The target is the transcriptional regulator CtsR from Eubacteriales.

Target sequence: MPSLVDFIEEYIKQMLQKSEVVLIRRNELAEKFDCVPSQINYVLSTRFTIDRGYVVESRRGGGGYIKILKLNAKEKDKLLEILYKTVGNEISLAGALGLVERLFDDELITFREASMIDNVIRRVTGHDKSRKGDMFRAEILKSMLMALLKGG

Starting binder sequence: MSADRRFSSFEELARFYRELGRREGVDPELFNGFMESLEDFAAEGVDERELRKLQDVVEAFIERFAQ

Predicted complex (target, then binder):
Amino acid sequence: MPSLVDFIEEYIKQMLQKSEVVLIRRNELAEKFDCVPSQINYVLSTRFTIDRGYVVESRRGGGGYIKILKLNAKEKDKLLEILYKTVGNEISLAGALGLVERLFDDELITFREASMIDNVIRRVTGHDKSRKGDMFRAEILKSMLMALLKGG
Amino acid sequence: MSADRRFSSFEELARFYRELGRREGVDPELFNGFMESLEDFAAEGVDERELRKLQDVVEAFIERFAQ
Repeated sequence: MPSLVDFIEEYIKQMLQKSEVVLIRRNELAEKFDCVPSQINYVLSTRFTIDRGYVVESRRGGGGYIKILKLNAKEKDKLLEILYKTVGNEISLAGALGLVERLFDDELITFREASMIDNVIRRVTGHDKSRKGDMFRAEILKSMLMALLKGG
Repeated sequence: MSADRRFSSFEELARFYRELGRREGVDPELFNGFMESLEDFAAEGVDERELRKLQDVVEAFIERFAQ
């Protein structure tokens, strides 16, 4: 049976069929569906994810606007390649954690995903500050990000 | 490695991939630390999509760090 979440998702998808980019205020969307803004955030974080081919920009600094776009397969592959090269062949602990925070802030990963990656990086590689440790950390981070963002 | 296997719980997933990781020669201490972090994630509950993502993460780890 369709849920409120399903109706919100379908509405946004219909807008994305008419335009490659949707720009709408969170409050306007919440008013349309007679729901709270946190329900909109739930839909965005669960139904409009990078592994499904969407990029969402809905931060505090965005003037209340939600920007949603659909990436085609080529654009998604390019984004993943850029992330892979950004991590590089070695990355410091601080660099890795900062990148994870940035990916969460940009809504490319969820808070739970960011927390999981943070825990792995700290627990498995956190004590090794050597260059060899930085290379190992980069490999783990790349493996996790590609798996989480590539999708099926 | 890219098996189309489904699991009904993280515990079932973890049991399968701990055996697979051992068979593929992944360092036991490294793999256990990795799997414990995923267990902490799963402890709050996981839905089917999250479980599939965790499966992909574990498979990627094993593929990369197998001997």

All structures and binding outcomes here are computed predictions, not measurements.

## Variant 1

The predicted effect of L54F, in binder helix 3, is unfavorable for binding relative to the starting design, which serves as the first reference. Like leucine, the phenylalanine rests against target M116. A few contacts form elsewhere, but binder F34 loses target M144. The larger ring may be more than this position comfortably accepts, and it is dropped.

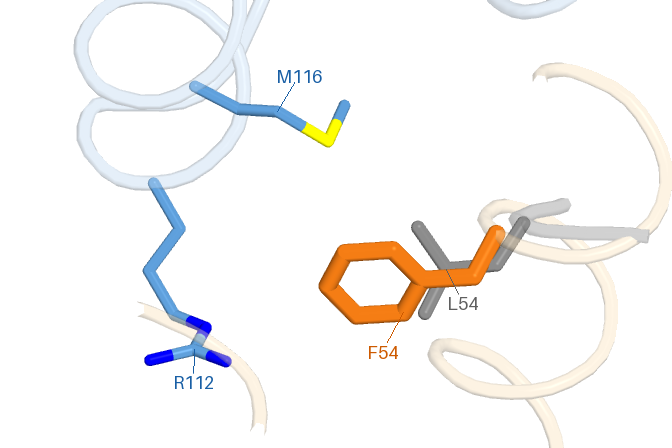
L54F near target R112 and M116, with the old side chain gray, the new one orange and target residues blue. These views use one predicted model apiece and draw its polar contacts as dashes; a bond that most other predictions lack is treated as absent in the text.

## Variant 2

With E50D, D56Y, V57I and R64P, all in helix 3, the binder's predicted hold loosens sharply. In the reference, binder E50 and R64 form salt bridges with target R112 and E139, and binder V57 sits against target M144, A147 and L148. The variant cannot be placed reliably and is set aside. Proline may disturb the helix, but no substitution is isolated.

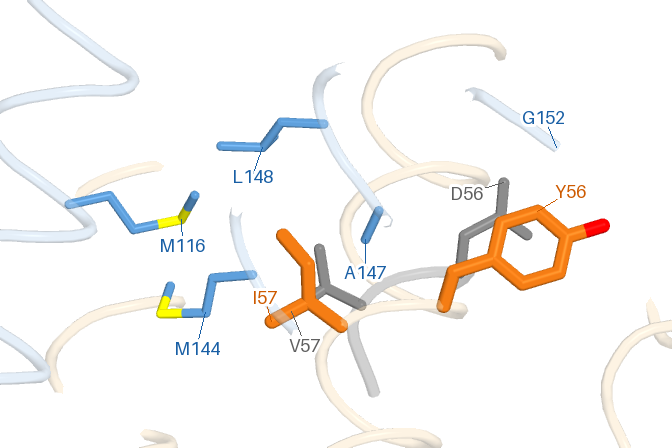
V57I and D56Y with target M116, M144, A147 and L148.

## Variant 3

L13Q, E19R, E44Q and D56E on the binder: predicted binding down versus the reference. The first two lie in helix 1 and make no lasting target contact. In the binder loop, Q44 gives up the salt bridge to target R112, while position 56 still only grazes target A147. The lost charge pair could matter, as could an effect on the binder's fold. None is kept.

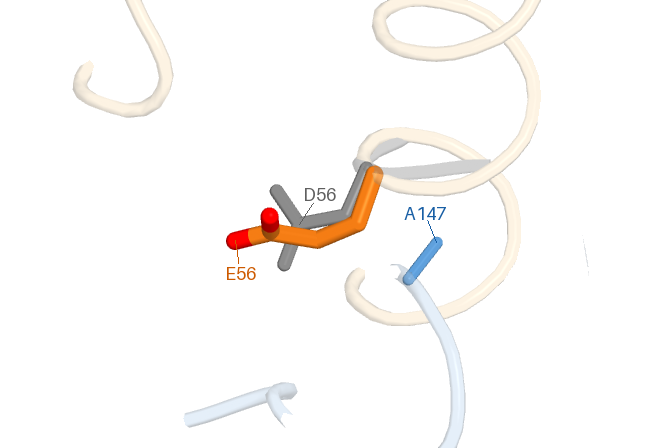
D56E beside target A147.

## Variant 4

The model suggests that R49Y, in helix 3, leaves affinity lower than before. The arginine pairs with target D51 but lies near the like-charged target R52. Tyrosine instead leans on target T46 and hydrogen bonds to target T49, while binder K53 loses its salt bridge to target E113. These trades do not single out a cause, and the reference stands.

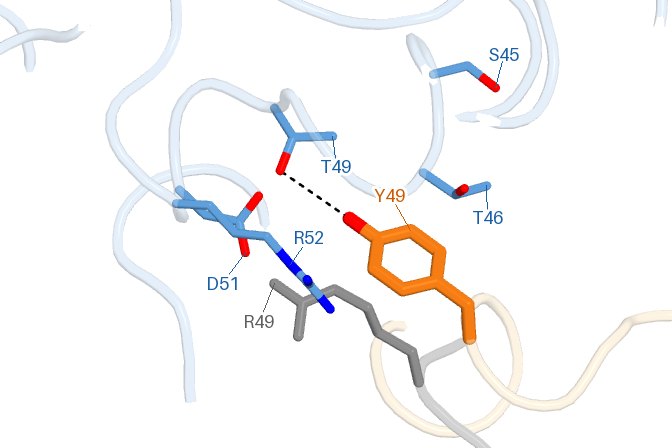
R49Y among target T46, T49, D51 and R52.

## Variant 5

I'd call D56I, in helix 3, a heavy loser for predicted binding. Isoleucine settles against target A147, which aspartate only brushes, and binder F34 loses target M144. The contacts do not explain so large a drop. The binder keeps D56.

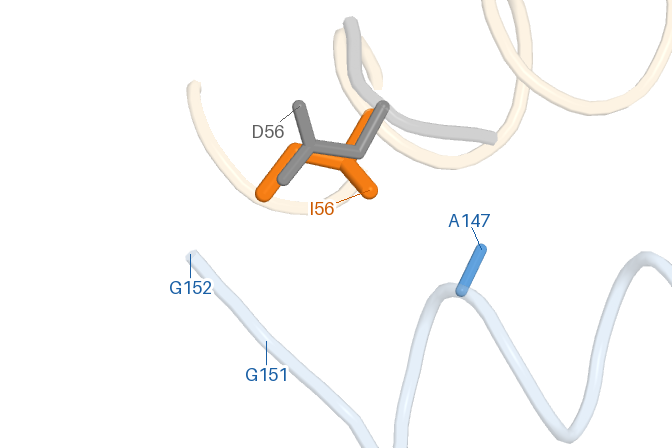
D56I with target A147, G151 and G152.

## Variant 6

The computed effect of L54V on binding is favorable. Valine hardly reaches target M116, where leucine makes full contact. Together with L54F, this suggests that less bulk here lets the surrounding interface fit better. Binder F34 again loses target M144, so that loss alone is unlikely to explain the earlier declines. This variant becomes the reference.

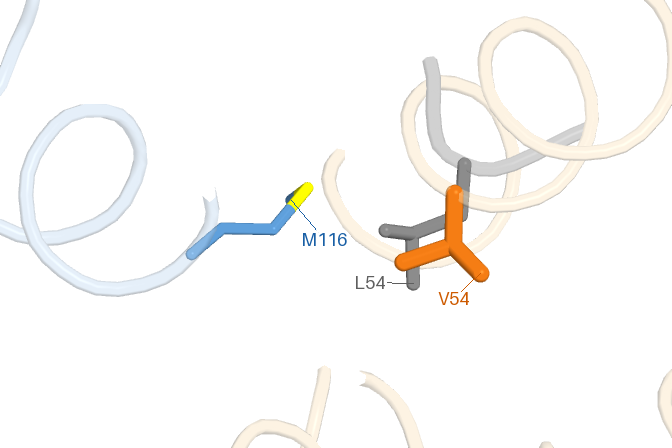
L54V beside target M116.

## Variant 7

With L30D and E36I in helix 2 and E50K and K53R in helix 3, the modelled hold loosens greatly, and no dependable binding arrangement emerges. L30D puts a charge where leucine meets target F136. E50K turns a salt-bridge partner of target R112 into a like charge, so repulsion is one plausible contributor. All four are discarded.

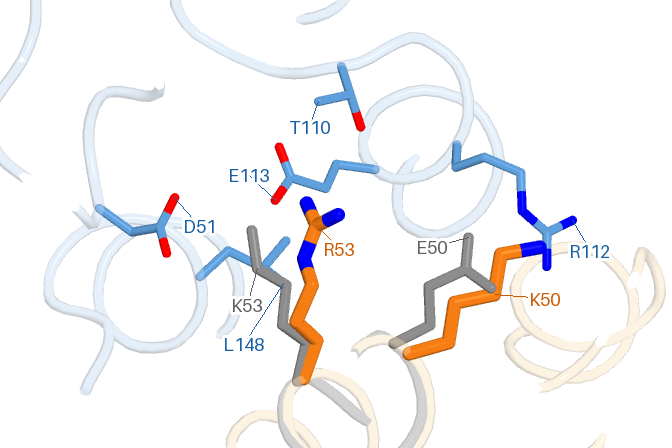
K53R and E50K, laid onto the reference pose, near target D51, R112, E113 and L148.

## Variant 8

V54L and D56E on the binder: predicted binding far down versus the reference. Leucine regains its contact with target M116, and binder position 56 still just skims target A147. Undoing L54V probably accounts for part of the loss. The drop exceeds the earlier gain, which suggests that D56E also costs something. Neither is carried forward.

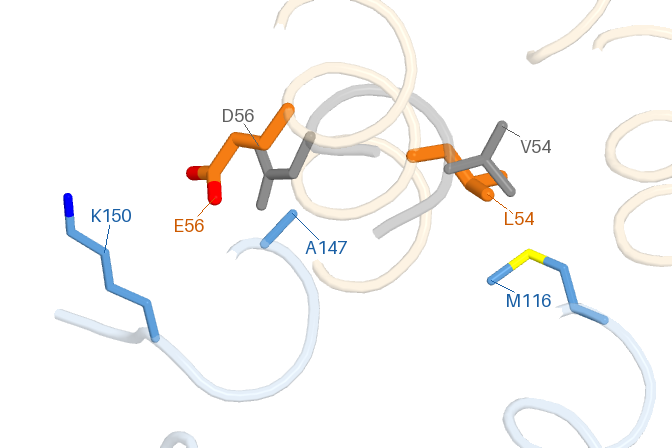
D56E and V54L with target M116, A147 and K150.

## Variant 9

The model suggests that F41A, E50Y, V54E and R64Y leave affinity much lower than before. They remove the helix 2 ring lying against target R112 and M116, take away salt bridges to target R112 and E139, and put a charge near the methionine. Any of these could hurt, and the variant's placement is too uncertain to read new contacts. The reference stays.

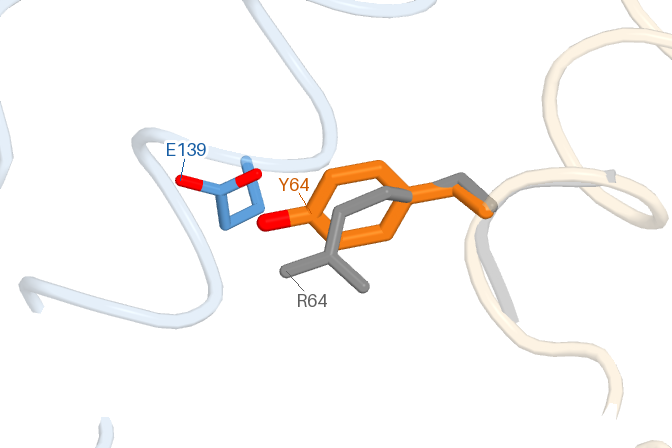
R64Y, laid onto the reference pose, beside target E139.

## Variant 10

I'd call E36V, S37H, F61V and F65H together a major loser for predicted binding. In the reference, binder S37 fits against target N119, V120 and R123, while binder F61 and F65 cover target I140, with F65 also reaching target F136 and E139. The variant yields no trustworthy complex and is dropped. Crowding at position 37 and reduced hydrophobic cover are both possible causes.

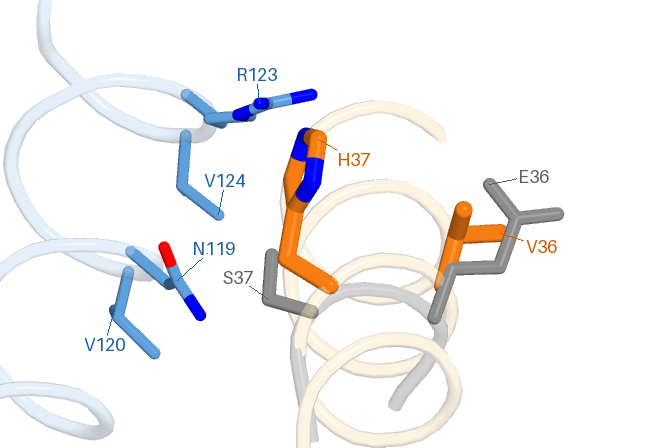
S37H and E36V with target N119, V120, R123 and V124.

## Variant 11

The predicted effect of R64V, late in helix 3, is strongly unfavorable for binding. Arginine lies along target E139 and forms a salt bridge with it, whereas the valine variant has no reliable pose. This lone substitution suggests that a long, positive side chain matters here, consistent with the variants containing R64P and R64Y. The binder keeps R64.

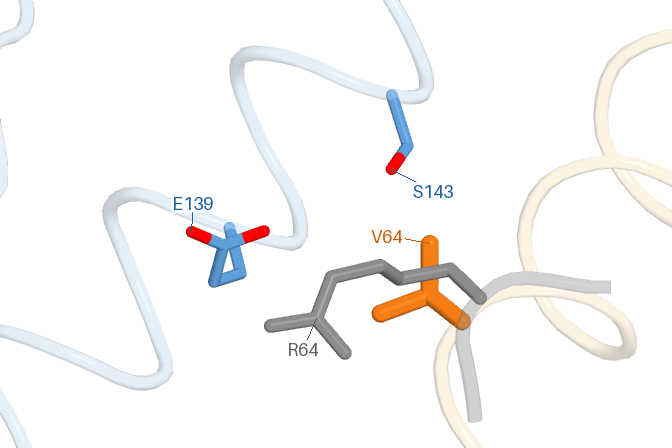
R64V near target E139 and S143.

## Variant 12

With G33R and F34Y in helix 2, the binder's predicted hold tightens. Arginine, like the glycine before it, only brushes target V124. Tyrosine keeps the contact with target V120 and extends to V124, while binder L38 gains target V120 and binder V57 gains target M116. Broader hydrophobic packing is a likely reason, though the two substitutions are not separated. Both enter the reference.

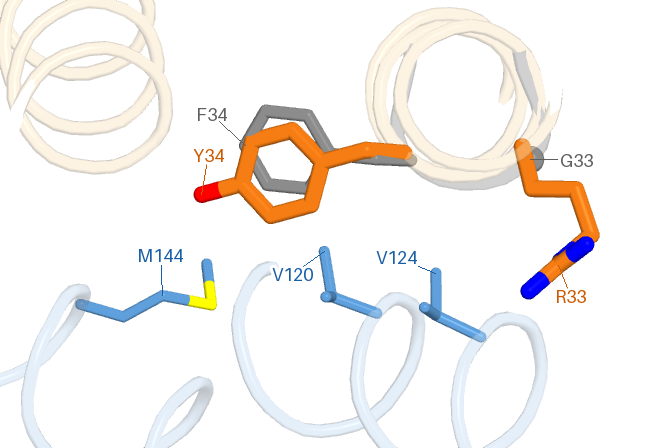
F34Y and G33R with target V120, V124 and M144.

## Variant 13

E36D on binder helix 2: predicted binding roughly flat versus the reference. Glutamate has no persistent target contact here, and aspartate only just reaches target R123. Keeping the charge at a peripheral position appears to change little. The reference retains E36.

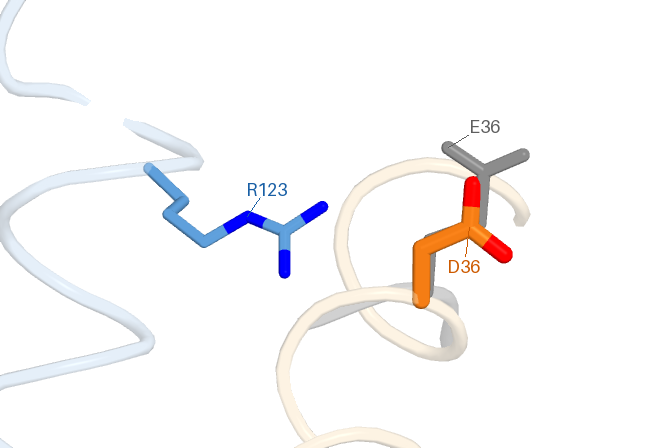
E36D beside target R123.

## Variant 14

The model suggests that L30E, R33Q, A60G and F61T leave affinity far lower than before. The binder shifts: its T61 meets target S143 instead of I140, its E30 scarcely reaches target F136, and its R49 loses target T49 and D51. New hydrogen bonds from binder Q33 to the target R123 backbone, and from the binder G60 backbone to target S143, do not compensate. Losing the ring at 61 may contribute, but it is not isolated. The set is dropped.

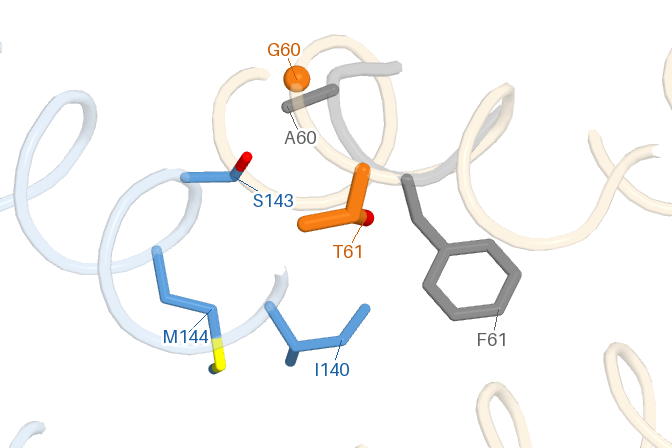
F61T and A60G near target I140, S143 and M144, with the old binder laid onto the new pose.

## Variant 15

I'd call D40G, in helix 2, about neutral for predicted binding. Aspartate forms a salt bridge with target R123, and glycine makes no steady contact. Binder R49 also loses its links to target T49 and D51. These polar contacts seem dispensable in this setting. The reference is unchanged.

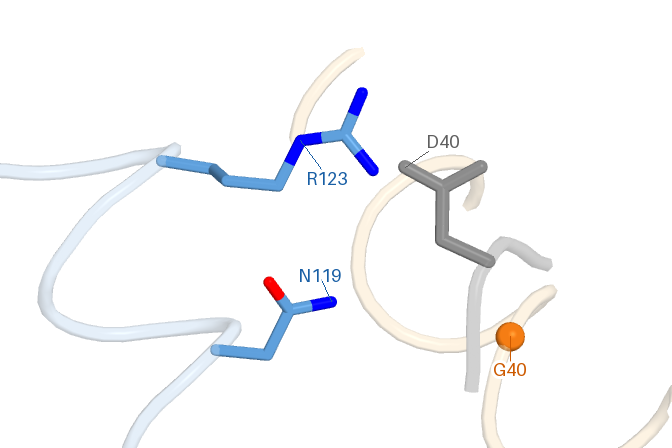
D40G with target N119 and R123.

## Variant 16

The computed effect of F41R and E44K on binding is strongly unfavorable. In the reference, binder F41 lies against target R112 and M116, and binder E44 pairs with the same arginine. The variant has no credible pose and is discarded. Two new positive charges beside target R112, plus the lost ring, are a plausible explanation.

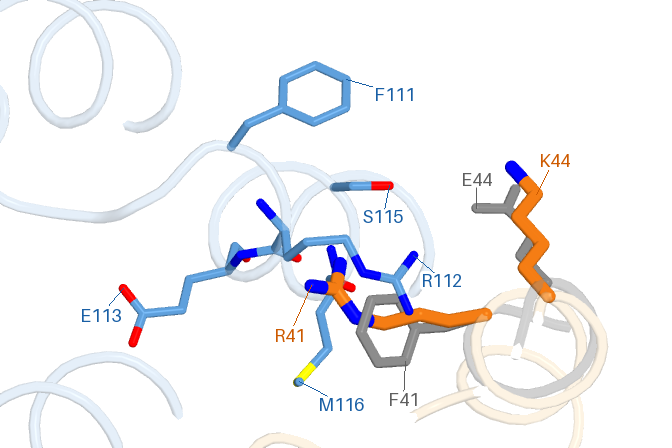
F41R and E44K, laid onto the reference pose, near target R112, E113, S115 and M116.

## Variant 17

With L30E and S37G in helix 2 and R49E and V58I in helix 3, the predicted hold tightens. Binder E30 keeps contact with target F136 and adds a salt bridge to target R60. Binder G37 gives up a hydrogen bond to target N119, while binder R33, Y34 and E36 gain packing against target V124, I140 and R123, respectively.

Binder E49 lets go of the target, losing both the attraction to target D51 and the repulsion from target R52. Position 58 has no steady target contact before or after. The new salt bridge and closer helix 2 packing may explain the gain, but credit belongs to the set, especially as L30E also appears in variant 14. All four enter the reference.

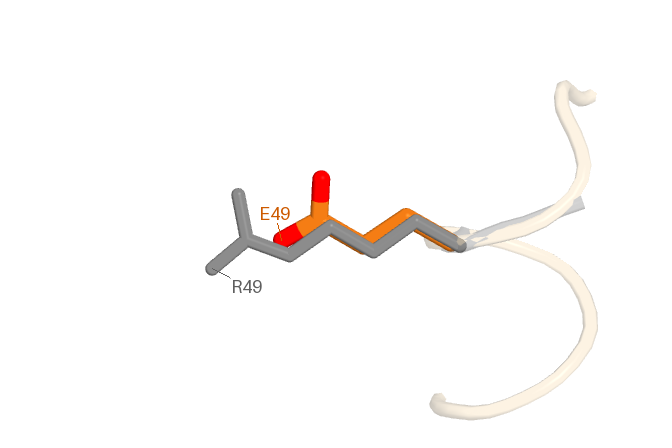
R49E, with the old binder laid onto the new pose and no target residue close enough to draw.

## Variant 18

F41Y, V46Y, V57L and A66V on the binder: predicted binding far down versus the reference. Binder Y41 only grazes target R112 and M116, while Y46 in the binder loop now lies against both, perhaps competing for that surface. Binder L57 keeps target M144 and L148 but loses M116, and binder V66 loses a backbone hydrogen bond to target R59. The causes cannot be separated, and none of these substitutions is kept.

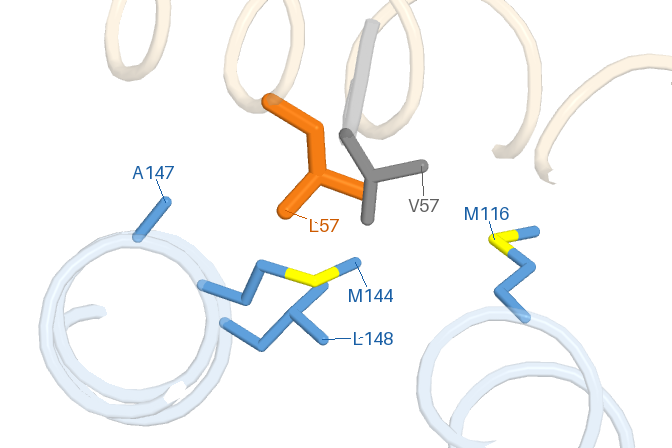
V57L with target M116, M144, A147 and L148.

## Final design

The best design is variant 17, predicted to bind far better than the start and modelled with a confident interface. It carries L30E, G33R, F34Y, S37G, R49E, L54V and V58I.

Final binder sequence: MSADRRFSSFEELARFYRELGRREGVDPEEFNRYMEGLEDFAAEGVDEEELRKVQDVIEAFIERFAQ

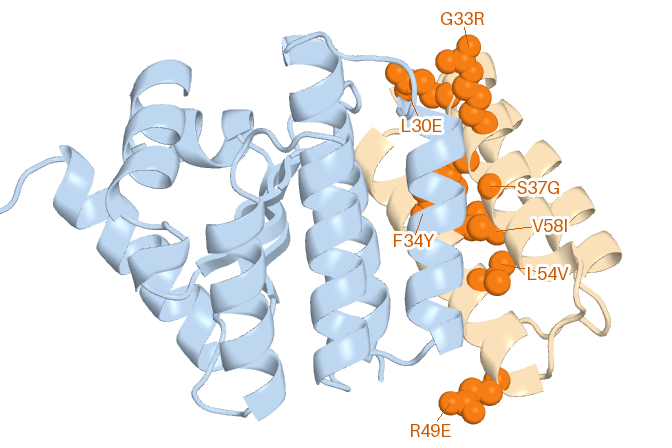
The whole final complex, with the target pale blue, the binder pale orange and side chains that differ from the start as orange spheres.

## What the predictions favor

The predictions favor a hydrophobic face on binder helices 2 and 3, laid across target M116, V120, V124, F136, I140, M144 and L148. Aromatic residues at binder positions 34, 41, 61 and 65 carry it, together with aliphatic L38 and V57. More bulk is not always better: at position 54, valine does better than leucine, and leucine better than phenylalanine. Small side chains also appear to suit position 37, though that evidence comes from grouped substitutions.

Around this face, the predictions favor complementary charges. Binder R64 has the most direct support, pairing with target E139 and, in the final design, target E57. Binder E50 meets target R112, binder K53 meets target E113, and binder E30 meets target R60. The salt bridge from binder D40 appears optional.

The predictions argue against a short hydrophobic residue at binder position 64, a large ring at 54 and isoleucine in place of D56. Less directly, they argue against positive charges facing target R112 and against removing the phenylalanines at binder positions 41, 61 and 65.